# A nanobody against an archaeal pyridoxamine 5'-phosphate oxidase family protein

The target is an archaeal protein of the pyridoxamine 5'-phosphate oxidase family, possibly a single domain of it.

Target sequence: MVSVPAEIIELMNAKETTKILVTASSDGQPHAIVCGSIFATPDGKAGVAEILMKRAAKNLKDTGKAALSIAAGPKAYELILSNPSRADSGPMFDGMKAKLAEMNLPCFAVWSFDVVEVWNESAGPDAGKKIC

The site spans strands, helices and connecting loops, and the binder is a nanobody of 118 residues.

Starting design: QVQLVESGGGLVQAGGSLRLSCAASGSVSSISIMGWYRQAPGKERELVAAISIREGDTYYADSVKGRFTISRDNAKNTVYLQMNSLKPEDTAVYYCAAIDLNLTPQYWGQGTQVTVSS

Here is the predicted structure of the unmutated complex.
């Protein structure tokens, strides 16, 4: 597990950032969903609210393979995720459920992940470099 | 800048069926979830059913499971709520809602009345 730089944590929490969760099935088929609920947890993990993501949830249970792609203007990053954990109770779940309820959205669970690699996909001289 | 237009409401006898439609127009490519909410007199608006546009995953409130089916025709940008085995408790104004890719903004239709007589 790596420490995600503060700039990237800020992007993960920003409304304008496009956030895509990628998972893989047992036979390696990639599956990508747009996840506006992606956030950074207080303990430095990545989190996502489970609203309507049955295939992604099955993939996480079956393989544990996940990545997060985030983009905002010229800035773009890939986070390699591991050790998915699902919670349908507790403070993290309660907080996300309350936030989504303000938007009249259900929250069935929160998935959390260790971040194990961060890659720069932003345009510029550091494009393609592993950050951590 | 999404406009939602509901249709298909009406008066129906208990045990009967209705099919609600919600046609979306405007900036529809940004919609990630569409759903049906209902509000009975004196009650809070509640989520009845929802569908993810790309994956087709569905949600149903416990009170309607097995009786209601949500579906989408992507070519028409329309979602449907097939309501079977209707009960007087299903009487409410039904609202279509759409949620964009970043969970903002939310869009709402005008509502359509469903009345189930005993």
């Amino acid at each position: 597990m790596v420490s995600v730089p503060a700039e990237i944590i800020e992007l993960m929490n920003a409304k304008e950032t496009t956030k895509i969760l990628v998972t893989a099935s047992s036979d390696g088929q990639p599956h990508a969903i747009v996840c506006g609920s992606i956030f950074a947890t207080p303990d430095g993990k990545a989190g996502v609210a489970e609203i309507l993501m049955k295939r992604a949830a099955k993939n996480l249970k079956d393989t544990g393979k996940a990545a997060l792609s985030i983009a905002a203007g010229p800035k773009a990053y890939e986070l390699i995720l591991s050790n998915p954990s699902r919670a349908d109770s507790g403070p993290m779940f309660d907080g996300m459920k309350a936030k989504l309820a303000e938007m009249n959205l259900p929250c069935f669970a929160v998935w959390s992940f260790d971040v194990v690699e961060v890659w720069n996909e932003s345009a510029g001289p550091d494009a393609g470099k592993k950050i951590c | 800048q999404v406009q939602l237009v509901e249709s298909g409401g009406g008066l129906v006898q208990a045990g009967g069926s209705l099919r609600l439609s919600c046609a979306a127009s405007g900036s529809v490519s940004s919609i990630s979830i569409m759903g049906w909410y209902r509000q009975a007199p004196g009650k809070e608006r509640e989520l009845v059913a929802a569908i993810s546009i790309r994956e087709g995953d569905t949600y149903y409130a416990d009170s309607v499971k097995g009786r209601f089916t949500i579906s989408r025709d992507n070519a028409k940008n329309t979602v449907y709520l097939q309501m079977n085995s209707l009960k007087p408790e299903d009487t409410a104004v039904y609202y279509c809602a759409a949620i964009d890719l970043n969970l903002t903004p939310q869009y709402w239709g005008q509502g359509t009345q469903v009345t189930v007589s005993s």

Numbering is sequential along each chain, with no antibody scheme applied. All structures and binding outcomes are computed, not measured. Each round mutates the incumbent, the best design so far, and is compared with it.

## CDR3 and CDR2 at the hydrophobic surface

With Leu101Glu in place in CDR3, the binder is predicted to outbind the starting design in round 1. Glutamate keeps leucine's contact with target Val34 and adds a backbone-to-backbone hydrogen bond with target Gly36. The carboxylate has no evident partner, so the benefit may come from how the loop settles. The mutation is carried forward.

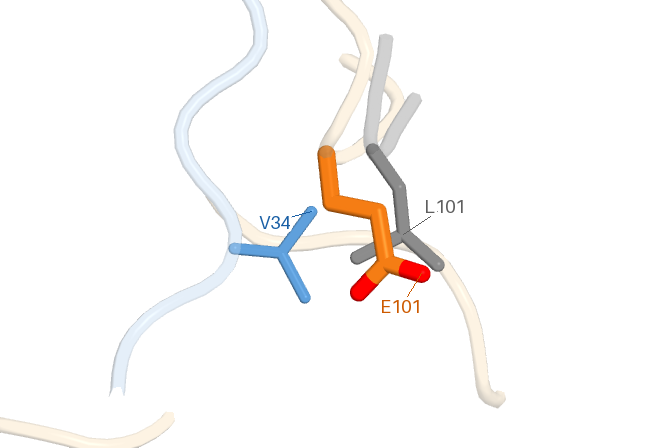
Leu101Glu beside target Val34, with the old side chain in gray, the new one in orange and target residues in blue. Each close-up shows one of several predicted models, with close polar atoms joined by dashes; the text follows the consensus of the predictions, so the two can differ.

Round 2 introduces Ala50Ile in CDR2, and predicted affinity improves. Alanine only grazes target Leu52, whereas isoleucine rests against both Leu52 and Pro106, probably filling a hydrophobic gap. Ile50 joins the incumbent.

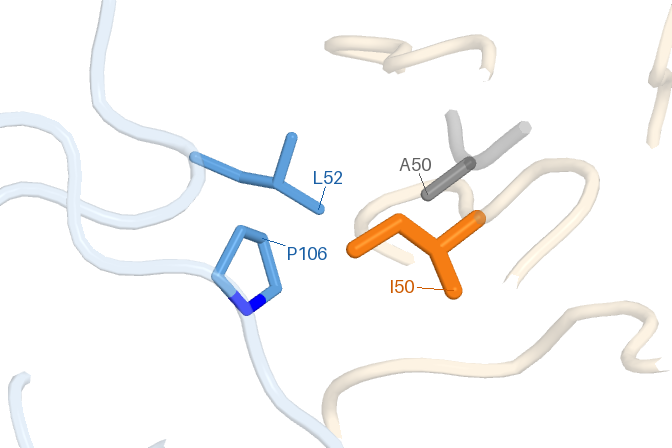
Ala50Ile with target Leu52 and Pro106.

## CDR3 and the flanking loops

In round 3, the binder with Gln106Met in CDR3 is predicted to underperform the incumbent. Glutamine hydrogen-bonds to the backbone of target Met103. Methionine has no equivalent donor and makes little contact in return, which likely explains the loss. Gln106 stays.

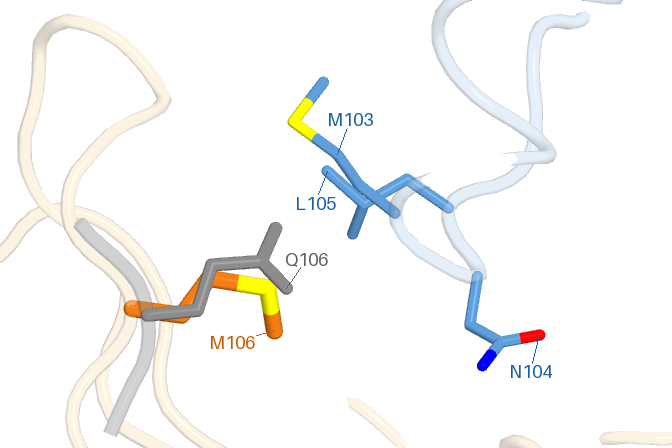
Gln106Met with target Met103, Asn104 and Leu105.

Where Leu103Phe is made in CDR3, in round 4, modelled affinity is preserved. The ring keeps leucine's contacts with target Ser37, Ile51, Met103 and Leu105 and also reaches Leu100. There seems to be room for extra bulk but no clear reward, and Leu103 remains.

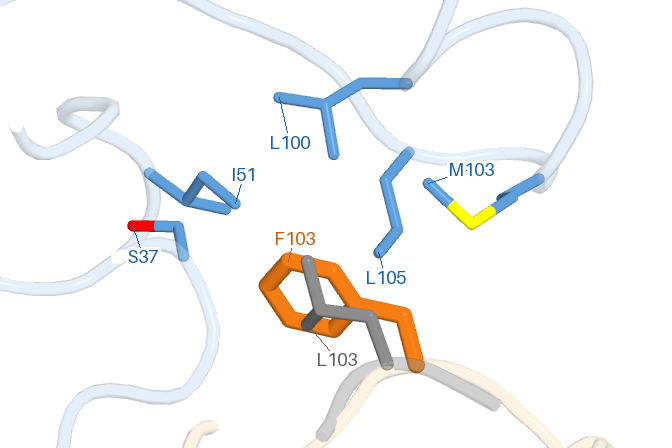
Leu103Phe among target Ser37, Ile51, Leu100, Met103 and Leu105.

With Asn102Gln in CDR3, the round 5 binder is expected to match the incumbent. The longer amide trades a hydrogen bond to the backbone of target Lys15 for one to that of Thr17, apparently an even exchange. Asn102 is retained.

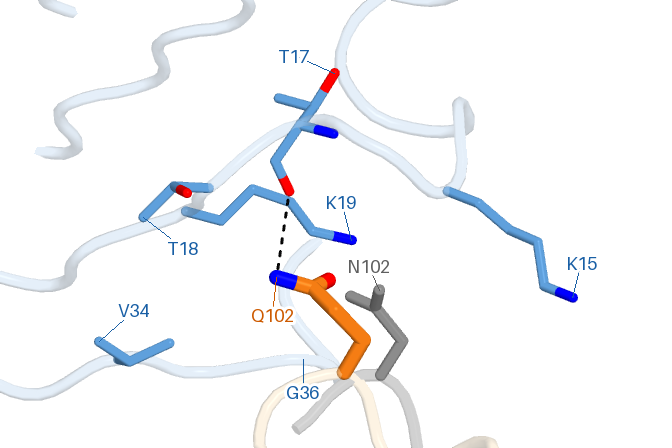
Asn102Gln near target Lys15, Thr17, Thr18, Lys19, Val34 and Gly36.

## CDR2 around target Leu52

Round 6 tests Ser52Asp, and predicted affinity is maintained. Both small side chains lie against target Leu52. A salt bridge appears between binder Glu55 and target Arg55 without evident benefit, and the incumbent is unchanged.

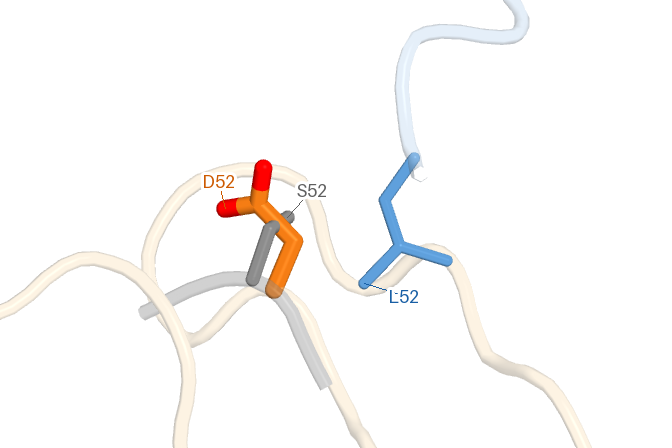
Ser52Asp against target Leu52.

The round 7 binder, with Arg54Ser, also matches the incumbent in the predictions. Arginine only brushes target Val34 and serine has no stable partner, so this position seems to contribute little. Arg54 stays.

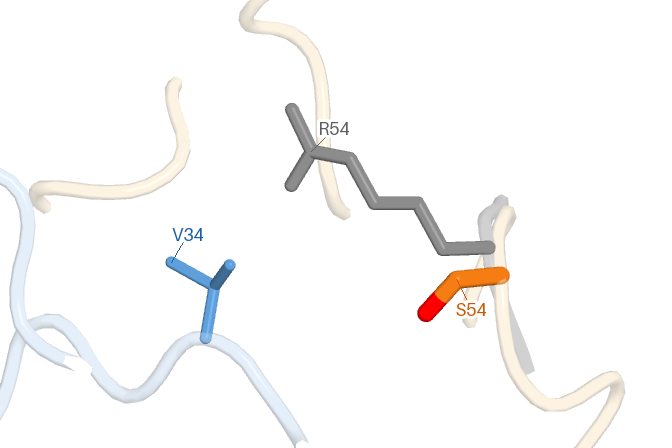
Arg54Ser near target Val34.

Where Ile50Phe is made, in round 8, computed affinity falls sharply. The ring touches target Leu105 and Pro106 but gives up Leu52, which binder Asp57 also stops contacting. Phenylalanine is probably too bulky for the space isoleucine fills, and it is discarded.

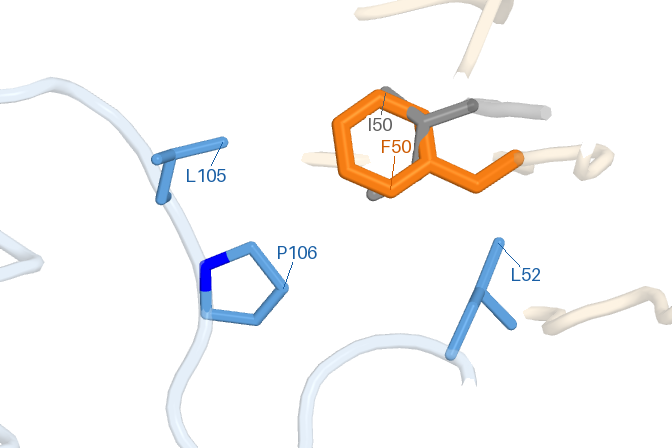
Ile50Phe with target Leu52, Leu105 and Pro106.

With Ser52Trp, the round 9 binder is predicted to fall far below the incumbent. Serine sits against target Leu52, but the tryptophan variant cannot be placed reliably, so its contacts are unknown. Since aspartate is tolerated, crowding is a plausible cause. Ser52 is kept.

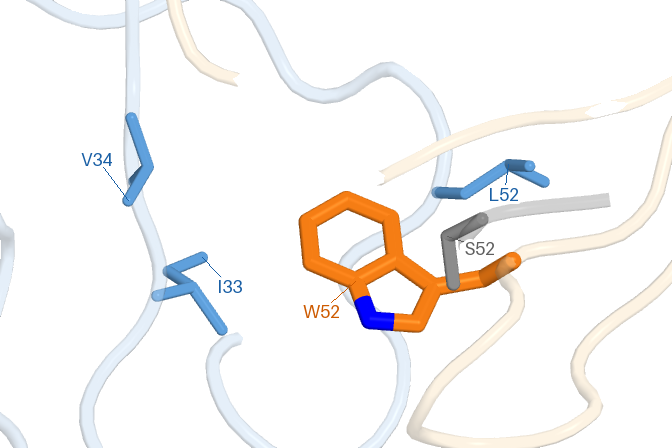
Ser52Trp with target Ile33, Val34 and Leu52.

Round 10 brings Ile50Pro, and predicted affinity worsens. Proline still meets target Leu52 but misses Pro106, and it may also strain the binder's backbone. Isoleucine, the only residue tried here that spans both, remains.

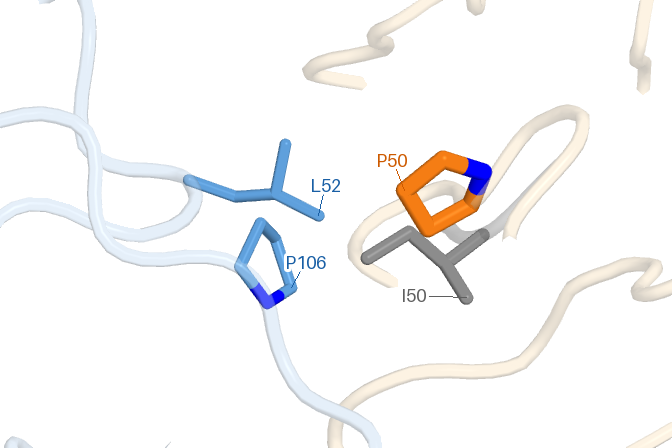
Ile50Pro with target Leu52 and Pro106.

## CDR3 and the end of CDR2

In round 11, the binder with Asn102Thr + Leu103Thr is predicted to underperform the incumbent by a wide margin. Thr102 lacks asparagine's hydrogen bond to the backbone of target Lys15. Thr103 loses leucine's contacts with target Ser37, Ile51, Met103 and Leu105, only skimming Gly36. Threonine may be too short for either role, but the effects cannot be separated. Neither mutation is kept.

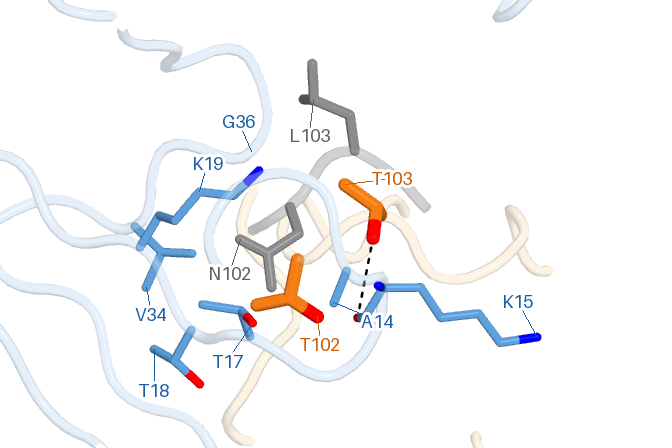
Asn102Thr + Leu103Thr, with the old binder overlaid on the new pose, near target Ala14, Lys15, Thr17, Thr18, Lys19, Val34 and Gly36.

Where Tyr59His + Pro105Asp is made, in round 12, modelled affinity climbs. In CDR2, histidine keeps tyrosine's contact with target Phe108 but not Pro106. In CDR3, aspartate replaces a proline that has no lasting contact and forms a salt bridge with target Lys15.

Neighbors shift too. Binder Ile33 reaches target Leu105, binder Leu103 leaves target Ile51 and Met103, and binder Gln106 swaps its hydrogen bond to the target's Met103 backbone for bonds to the Glu102 backbone and Asn104. The salt bridge is a plausible contributor, though neither mutation is tested alone. Both are carried forward.

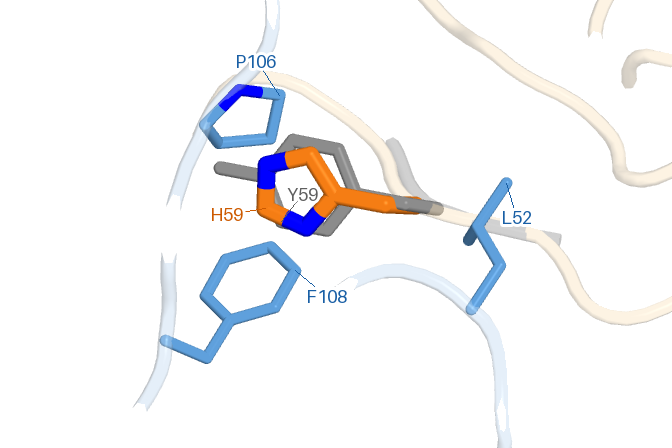
Tyr59His with target Leu52, Pro106 and Phe108.

## CDR1 and CDR2 along target residues 52 to 55

With Ile33Leu + Asp57Ser, the round 13 binder is expected to trail the incumbent badly. In CDR1, leucine keeps isoleucine's contacts with target Leu52 and Leu105. In CDR2, serine still touches target Lys54 but loses aspartate's hydrogen bond to its backbone and the contact with Leu52. This points toward position 57 without clearing Leu33. Both mutations are dropped.

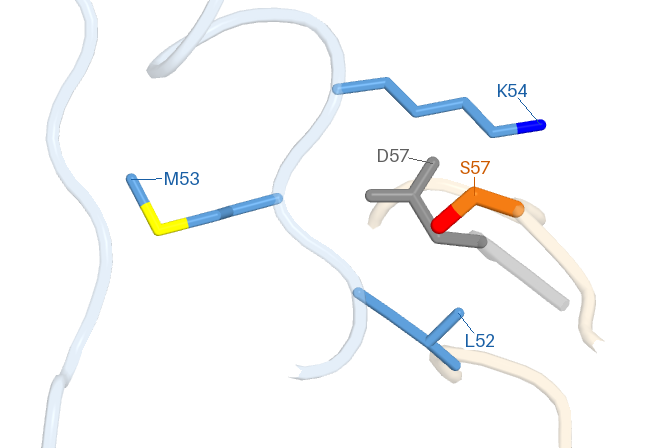
Asp57Ser with target Leu52, Met53 and Lys54.

Round 14 tests Asp57Arg, and predicted affinity worsens greatly. Arginine retains contact with target Leu52 and Lys54 but, like serine, lacks the backbone hydrogen bond. It also brings positive charge close to target Arg55. Both effects probably count against it, and Asp57 stays.

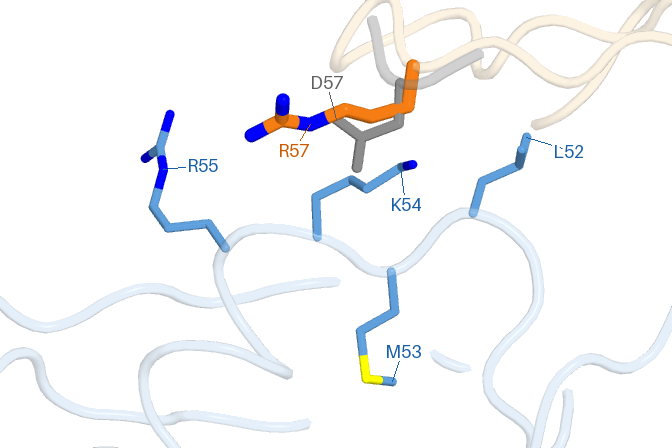
Asp57Arg with target Leu52, Met53, Lys54 and Arg55.

## Binder positions 50 and 105

In round 15, the binder with Ile50Ala + Asp105Pro, which restores two starting residues, is predicted to underperform the incumbent heavily. Alanine loses target Pro106 and scarcely reaches Leu52, while proline forfeits the salt bridge to target Lys15. The result agrees with round 2 but does not isolate the share of position 105. The incumbent stands.

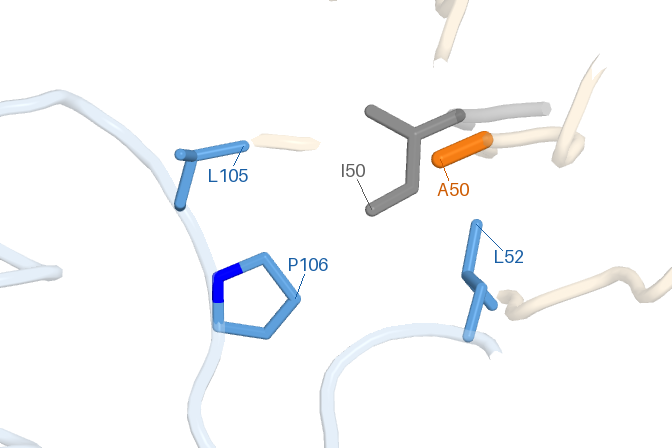
Ile50Ala with target Leu52, Leu105 and Pro106.

## The interface as a whole

The best design is that of round 12, carrying Ala50Ile + Tyr59His + Leu101Glu + Pro105Asp. It is predicted to bind far better than the start, with a confidently modelled interface.

Final design: QVQLVESGGGLVQAGGSLRLSCAASGSVSSISIMGWYRQAPGKERELVAIISIREGDTHYADSVKGRFTISRDNAKNTVYLQMNSLKPEDTAVYYCAAIDENLTDQYWGQGTQVTVSS

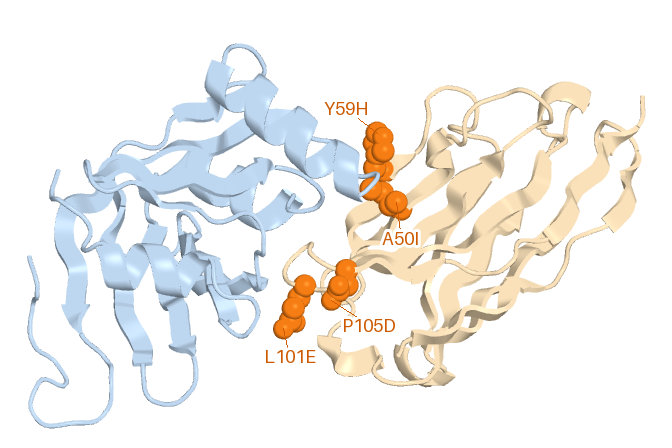
The final complex, with the target in pale blue, the binder in pale orange and side chains that differ from the start as orange spheres.

The predictions favor closely fitted hydrophobic cover over target Leu52, Leu105 and Pro106. Binder Ile50 has the clearest support, with Ile33, Leu47 and Ile99 completing the patch. Binder position 52 suits a small residue, while 103 accepts leucine or phenylalanine.

Around this patch, the models favor hydrogen bonds to the target's backbone: binder Asp57 to Lys54, Glu101 through its own backbone to Gly36, an amide at 102 to Lys15 or Thr17, and Gln106 to Glu102 or Met103. Binder Asp105, facing target Lys15, and His59, on target Phe108, are supported only as a pair.

The predictions disfavor alanine, proline or phenylalanine at binder position 50, tryptophan at 52, arginine at 57 and methionine at 106, along with the combinations Asn102Thr + Leu103Thr and Ile33Leu + Asp57Ser.